# Shaping a minibinder for a Nif11 domain-containing protein

A phenylalanine is the only aromatic residue in a mostly helical site on the target, a Nif11 domain-containing protein from Synechococcaceae. Leucines, alanines and polar or charged side chains make up the rest of the surface that a 93-residue minibinder faces.

Target sequence: MSLKFILKDDPLLQKEVKQCQNPAAICEMARKLGIKLTQADLLRIEAQTTLCLTDEELERWFETPYHERFLISLEVKQLNLAAR

Starting binder: QNNLLSSKELAELASKKAIKKWKSQGPPIKYLDEVENFLNETREEIRNEKIDELTAKFKKKKKKFLKSGSIEDFREILKLVIELIDEIIAALQ

A model of the two together, with the target as the first chain:
């Protein structure tokens, strides 16, 4: 079960994600939920998402807090899968 | 307050200011430091010539980006990070 789907329907969990300031915090949250998610996964997903951005989007990306970059990265990953 | 500048001039000004601020303190530096810490921890678990080679290249490119502040240098690092992580995942199989 993907973390994105769990987050979509759980306002309390969405609140907890907003407290996550770094990949380690997301990994700990995922572990408590029984979701297999590693720091390598998160670093890779962020790199992939960042490479898809235009220069203008990158400027805004660099001002974006980690939890927002994480959530956007999950959405981009889902869109890439949906491009089937 | 230079809201009278053209859209292109505003974008260019914001880009220069954002890049300067972020080179030393912002999310690009924090991300690269997190990657480097991850690579150092990985080296303690895995002895692999390819990963060592790519890690050295990462550190060199990070140093170059810290001097240049260019978006293109940052993108080159990101491509290398993906390659590095894929090699690490494969080595842990």
């Amino acid at each position: 079960m993907s973390l994105k789907f769990i987050l979509k329907d759980d306002p309390l969990l969405q609140k907890e994600v907003k407290q996550c300031q770094n990949p380690a915090a997301i990994c700990e949250m995922a572990r408590k939920l029984g979701i297999k998610l590693t720091q390598a996964d998160l670093l890779r997903i962020e790199a992939q998402t960042t490479l898809c951005l235009t220069d203008e989007e990158l400027e805004r990306w660099f001002e974006t807090p980690y939890h927002e970059r994480f959530l956007i990265s999950l959405e981009v990953k889902q869109l890439n899968l949906a491009a089937r | 307050q230079n809201n009278l500048l053209s859209s292109k001039e505003l974008a260019e000004l914001a880009s220069k200011k954002a890049i300067k601020k972020w080179k030393s303190q912002g999310p690009p530096i924090k991300y690269l430091d997190e990657v480097e810490n991850f690579l150092n921890e990985t080296r303690e678990e895995i002895r692999n010539e390819k990963i060592d080679e790519l890690t050295a290249k990462f550190k060199k490119k990070k140093k170059k980006f810290l001097k240049s502040g260019s978006i293109e240098d940052f993108r080159e690092i990101l491509k290398l990070v993906i390659e590095l992580i894929d090699e690490i995942i494969a080595a842990l199989q």

All structures and outcomes here are computed predictions rather than measurements, and real binding may differ. Each design is made from and compared with the working design, the best so far, which at first is the starting binder. Changes always refer to binder residues.

## Design 1

Q: Assume F38Y+I71N is introduced. Is binding to the target predicted to drop?

A: No, it is predicted to stay level. In binder helix 1, Y38 covers target Q39, A40 and L43 as phenylalanine does, suggesting room for the hydroxyl. In helix 3, N71 keeps the contact with target L58 and adds a hydrogen bond to target D55, without a net benefit. The working design stays.

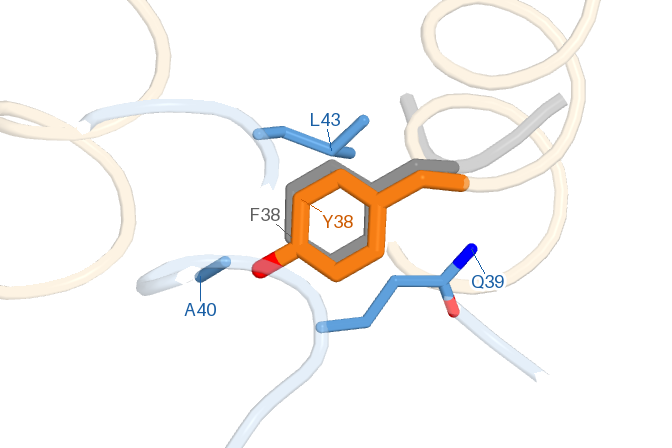
F38Y beside target Q39, A40 and L43, with the old side chain gray, the new one orange and target residues blue. In every panel, a dashed line is a polar contact in that particular model; the text goes by what most predictions agree on, which may be fewer bonds.

## Design 2

Q: Is the N3S+P27G variant predicted to be the better binder?

A: No, it is predicted to be comparable and is not kept. Binder position 3 lies in a loop and makes no lasting target contact. Glycine at 27 only grazes target F62, where proline rests its ring, so that contact appears dispensable.

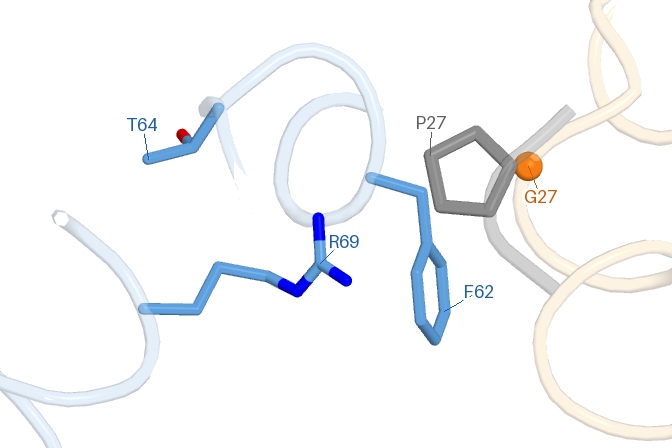
P27G with target F62, T64 and R69.

## Design 3

Q: Is predicted binding increased, decreased or unchanged by L78F+I85H?

A: Greatly decreased, so both helix 3 changes are dropped. Binder F78 keeps target A47, T50 and L51 and also reaches F62. Binder H85 trades target L43 for a hydrogen bond to D41. The binder shifts, and its Y31 loses a hydrogen bond to the target's L43 backbone. Bulk at 78 or polarity at 85 may outweigh the new contacts.

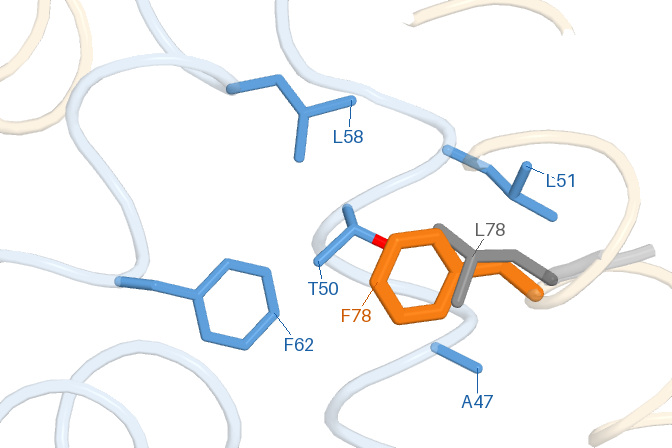
L78F among target A47, T50, L51, L58 and F62.

## Design 4

Q: Suppose L78M+I82F is introduced. Is binding predicted to drop?

A: Yes, it is predicted to drop sharply. Binder M78 lets go of target L51, while F82 adds L51 to the target R44, A47 and Q48 that isoleucine touches. Binder Y31 separates from target L43. A large ring in the middle of helix 3 may seat poorly against the target helix, though the methionine could share the blame. Neither is kept.

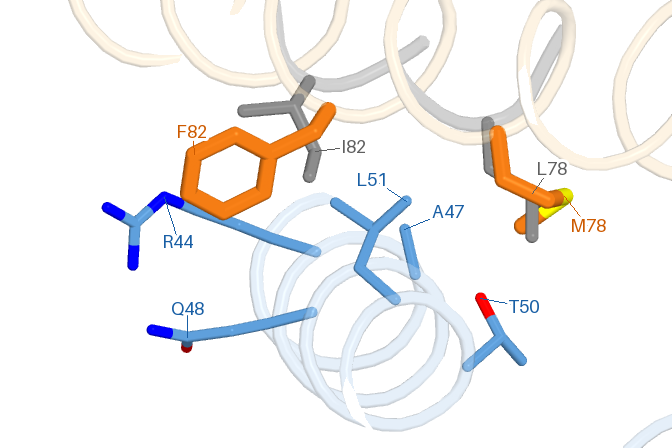
L78M+I82F against target R44, A47, Q48, T50 and L51.

## Design 5

Q: Is Y31S+F38W predicted to make a better binder?

A: No, it is predicted to be far worse and is discarded. Serine at binder position 31 loses the tyrosine's contacts with target L43 and E46, including the backbone hydrogen bond. Binder W38 holds target A40 but loses Q39 and L43 despite its size. Both positions thus leave the hydrophobic L43, a plausible source of the loss.

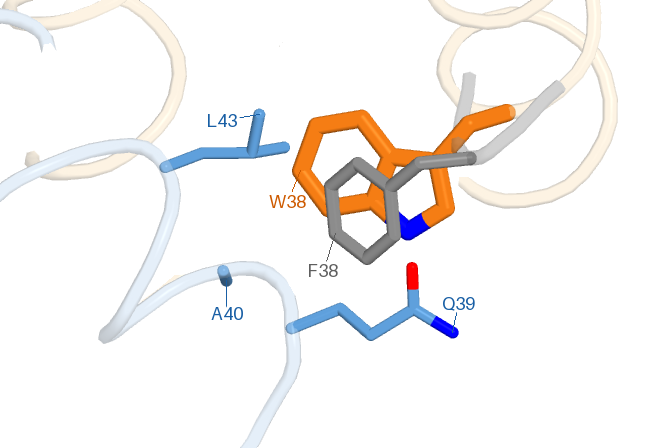
F38W beside target Q39, A40 and L43.

## Design 6

Q: Does A14I+I82V leave predicted binding increased, decreased or unchanged?

A: Decreased. In binder helix 1, I14 reaches target E57 and W61, where alanine has no stable contact. The shorter V82 keeps target A47 and Q48 but loses R44, and binder Y31 comes away from target L43. The added contacts apparently fail to compensate, and the working design stands.

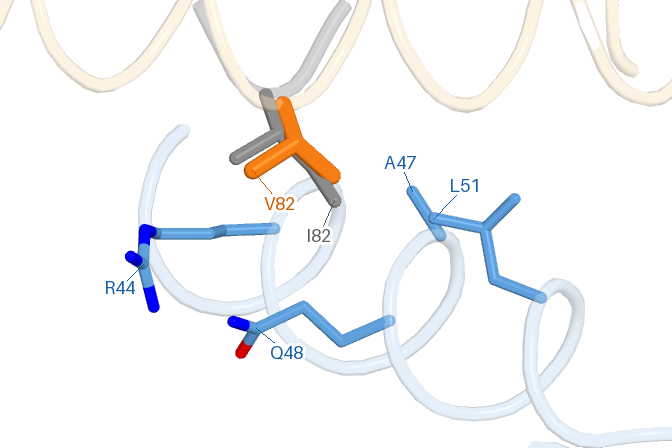
I82V with target R44, A47, Q48 and L51.

## Design 7

Q: If L78P+I85F is introduced, is binding expected to drop?

A: Yes, it is expected to drop, and the pair is set aside. Binder P78 retains target A47 and L51 but loses T50. Binder F85 meets target A40, L43 and R44, just as isoleucine does. Proline lacks the backbone hydrogen that a helix uses for bonding and may distort helix 3, but its effect is not isolated.

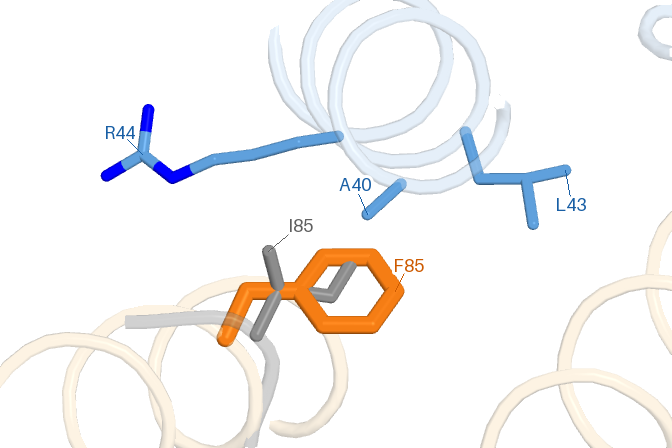
I85F against target A40, L43 and R44.

## Design 8

Q: Is the W22H+I88V variant predicted to bind better?

A: No, it is predicted to bind comparably and is not adopted. In binder helix 1, W22 spans target F62 and E63, whereas histidine touches only E63. Binder position 88 has no persistent partner on the target in either form. The tryptophan's contact with F62 seems to matter little.

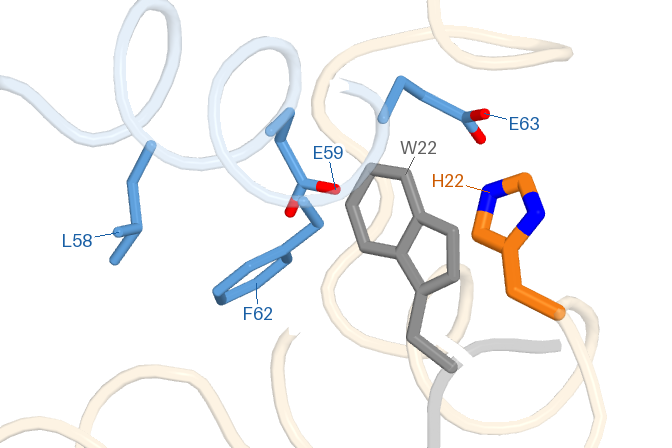
W22H near target L58, E59, F62 and E63.

## Design 9

Q: With W22Y+D86Y, is predicted binding increased, decreased or unchanged?

A: Greatly decreased. Binder Y22 keeps target F62 and loses E63. In helix 3, replacing D86 removes a salt bridge to target R44, and the tyrosine finds no lasting partner. Since position 22 tolerates histidine, the missing charge pair is the likelier cause. Neither change is carried forward.

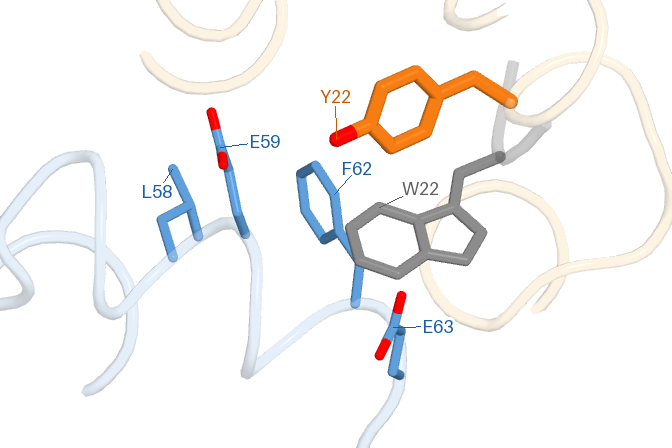
W22Y near target L58, E59, F62 and E63.

## Design 10

Q: Assume A14G+I82T is introduced. Is binding predicted to fall?

A: Yes, it is predicted to fall, so the working design stays. Binder T82 only brushes target A47 and Q48 and no longer reaches R44. As with valine, a shorter side chain may underfill this spot. Binder G14, like alanine, makes no stable target contact, but it could loosen helix 1.

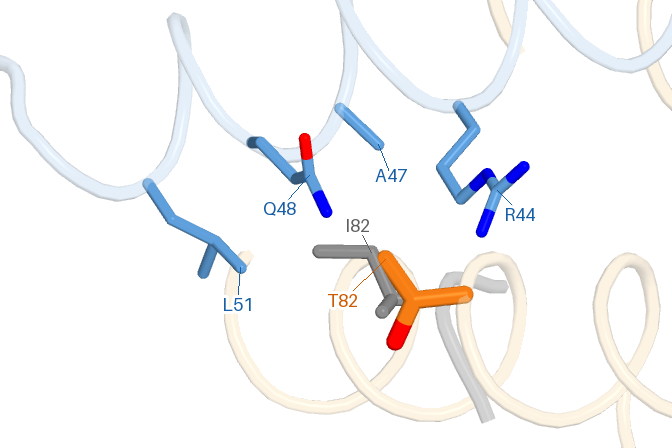
I82T with target R44, A47, Q48 and L51.

## Design 11

Q: Is Y31N+F38L predicted to give the better binder?

A: No, it is predicted to be much worse and is dropped. Binder N31 loses the tyrosine's hold on target L43 and E46, while L38 retains only target Q39. As in design 5, both positions abandon target L43, suggesting that these smaller side chains cannot cover the surface the rings do.

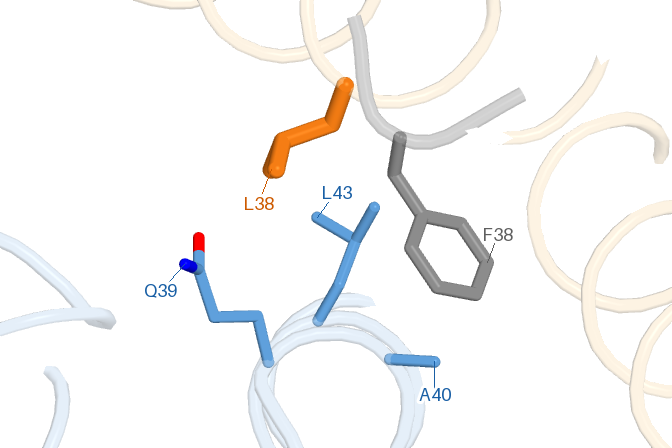
F38L beside target Q39, A40 and L43.

## Design 12

Q: Is predicted binding increased, decreased or unchanged by R75E+D86L?

A: Greatly decreased, and the pair is discarded. In the working design, binder R75 forms a salt bridge with target D55, hydrogen-bonds to the L53 backbone and leans on L51. Binder D86 pairs with target R44. The variant cannot be placed reliably on the target, so its contacts are unknown. Neither replacement can form the original salt bridge, and E75 may repel target D55.

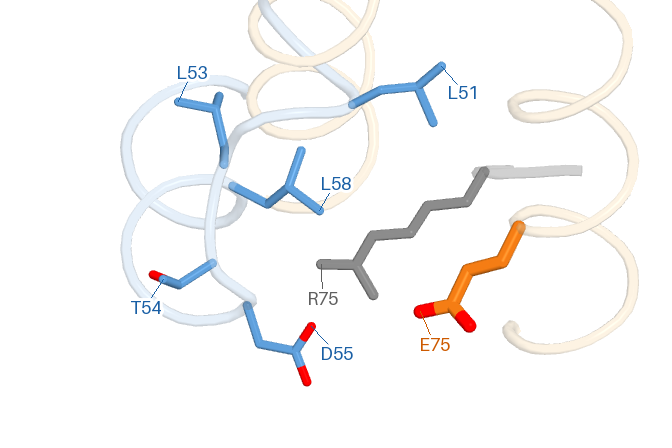
R75E, overlaid on the working design's pose, with target L51, L53, T54, D55 and L58.

## Design 13

Q: Suppose V81I+I85L is introduced. Is binding predicted to drop?

A: No, it is predicted to rise, and this becomes the working design. Binder I81 skims target A47 as valine does, and L85 keeps target A40, L43 and R44. The binder shifts: its I89 reaches target A40, its Y31 leaves target L43 for F62, and its V35 also leaves L43. The reshaped side chains may seat helix 3 better, but their unchanged partners do not explain the gain or show which change supplies it.

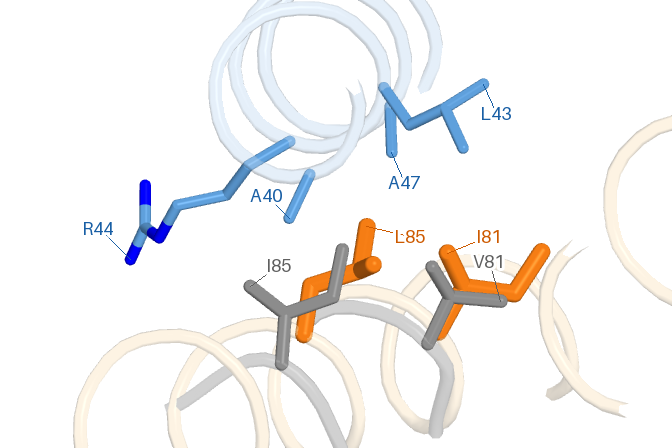
V81I+I85L against target A40, L43, R44 and A47.

## Design 14

Q: Is the P27V+Y31H variant predicted to be the better binder?

A: No, it is predicted to be comparable and is not kept. Binder V27 and H31 both stay on target F62, although position 31 loses target E46 and binder P28 slips off F62. Histidine's ring appears to be an adequate substitute for tyrosine's here.

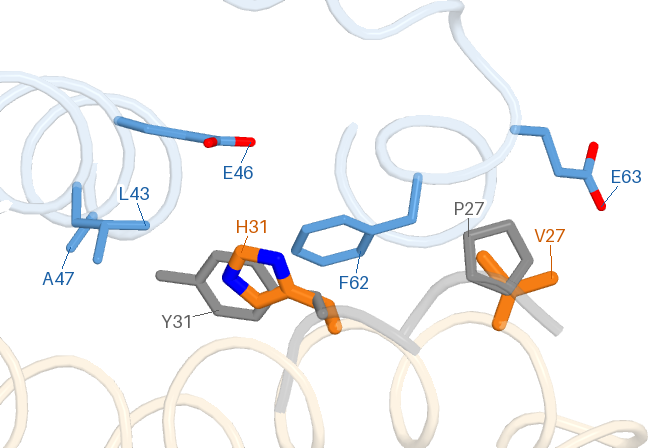
P27V+Y31H with target L43, E46, A47, F62 and E63.

## Design 15

Q: Does P27A+P28L leave predicted binding increased, decreased or unchanged?

A: Increased, so both changes join V81I+I85L in the working design. Both binder prolines rest on target F62. Afterwards A27 hardly reaches it, while L28 spans target L58 and F62. Leucine's wider hydrophobic reach is a plausible cause, since other changes at 27 accompany level outcomes, but removing prolines may also steady helix 1. The shift brings binder S24 onto target E59 and binder K20 near the like-charged target R60.

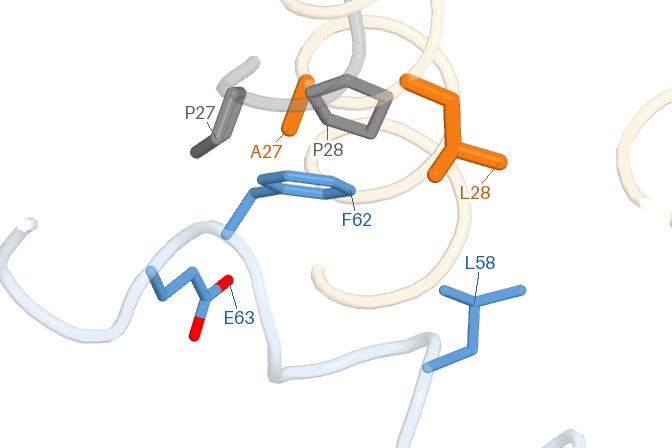
P27A+P28L with target L58, F62 and E63.

## Design 16

Q: If E44K+I71N is introduced, is binding expected to drop?

A: No, it is expected to stay level, and neither change is kept. The charge reversal at binder position 44, in helix 1, involves no stable target contact. Binder N71 again keeps target L58 and hydrogen-bonds to target D55. That bond may merely repay the cost of taking polar groups out of water.

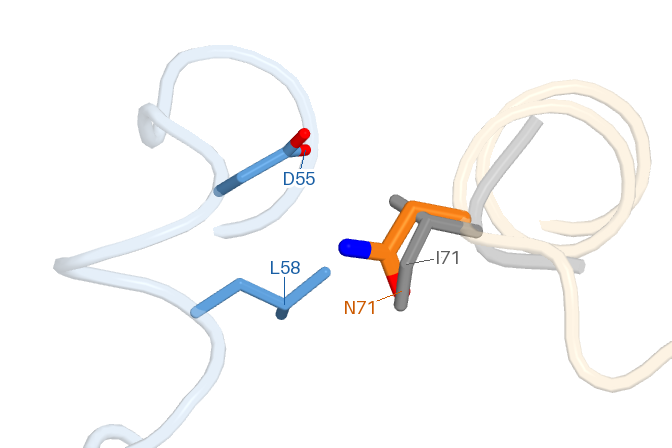
I71N beside target D55 and L58.

## Design 17

Q: Is the L28E+F38V variant predicted to bind better?

A: No, it is predicted to bind worse and is set aside. Binder E28 stays on target F62 but loses L58, and V38 keeps target L43 but loses Q39 and A40. Each change reduces hydrophobic coverage, one by introducing a charge and the other by shrinking the side chain, so either could be responsible.

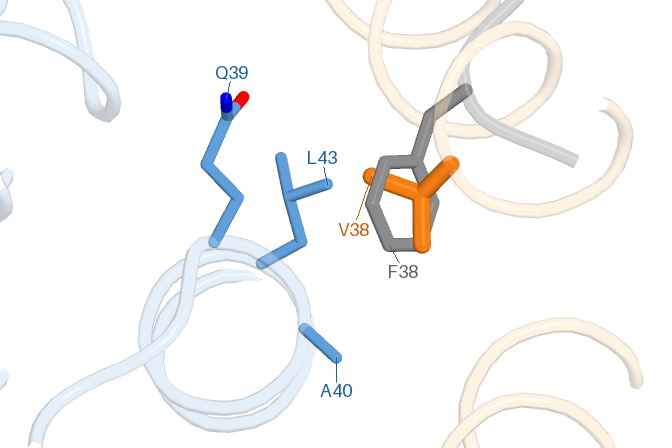
F38V beside target Q39, A40 and L43.

## Design 18

Q: With K21Q+K59Y, is predicted binding increased, decreased or unchanged?

A: Unchanged, so the working design stays. Binder positions 21 in helix 1 and 59 in helix 2 make no lasting target contact before or after. Binder K20 moves away from target R60, and binder S24 leaves target E59. These effects may be minor or may cancel.

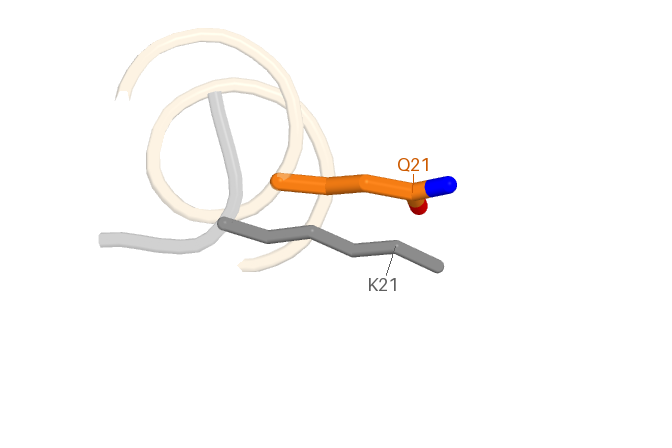
K21Q, with no target residue near enough to draw.

## Design 19

Q: Assume Y31A+F38M is introduced. Is binding predicted to drop?

A: Yes, it is predicted to drop steeply, and the pair is discarded. Binder A31 still touches target F62, but M38 loses target Q39 and A40 and only grazes L43. Binder L28 also loses target L58. The contacts point toward the missing ring at 38, although the smaller residue at 31 may contribute.

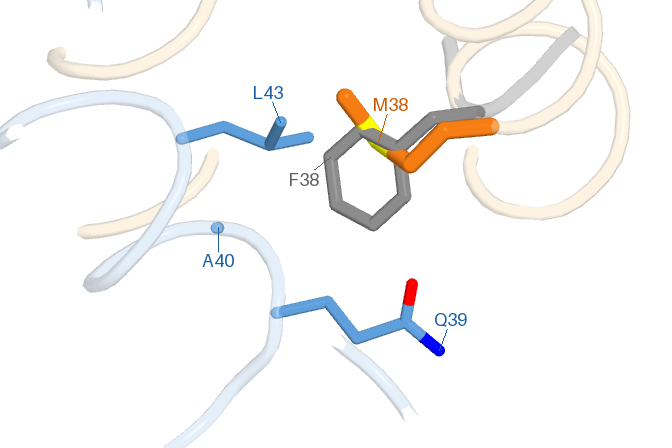
F38M beside target Q39, A40 and L43.

## What this target wants from a binder

The best overall is design 15, which carries P27A+P28L+V81I+I85L. It is predicted to bind far better than the starting binder, and its interface is modelled with confidence.

Final binder: QNNLLSSKELAELASKKAIKKWKSQGALIKYLDEVENFLNETREEIRNEKIDELTAKFKKKKKKFLKSGSIEDFREILKLIIELLDEIIAALQ

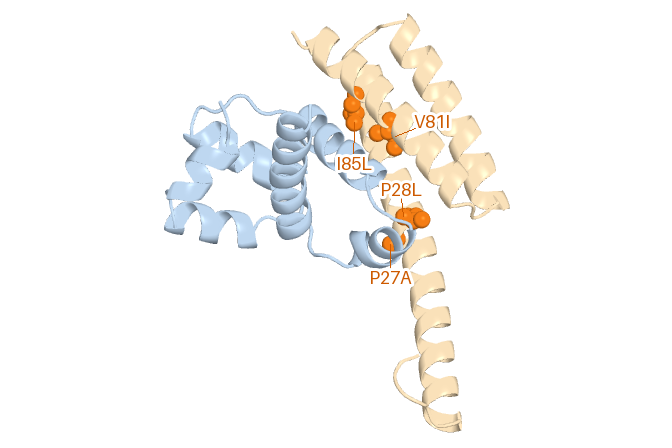
The final complex, with the target pale blue, the binder pale orange and the side chains of P27A+P28L+V81I+I85L as orange spheres.

The predictions favor a stripe of medium-sized aliphatic side chains on binder helix 3. L78, I82, L85 and I89 lie along the target helix from L51 back to A40, and L85 is favored in combination with I81. Complementary charges flank the stripe: binder R75 pairs with target D55, and binder D86 with target R44.

On helix 1, the predictions favor phenylalanine or tyrosine at 38, over target Q39, A40 and L43. They also favor leucine at 28 against target L58 and F62, together with alanine at 27. Tyrosine or histidine serves at 31, while binder positions 22, 27 and 71 allow some variation.

The predictions disfavor designs that remove the salt bridges, put rings into the stripe at 78, 82 or 85, shorten I82, or replace F38 with tryptophan or a nonaromatic residue, especially when position 31 loses its ring too. Because the changes come in pairs, these preferences for single positions are inferences. An extra contact or hydrogen bond does not by itself ensure better predicted binding.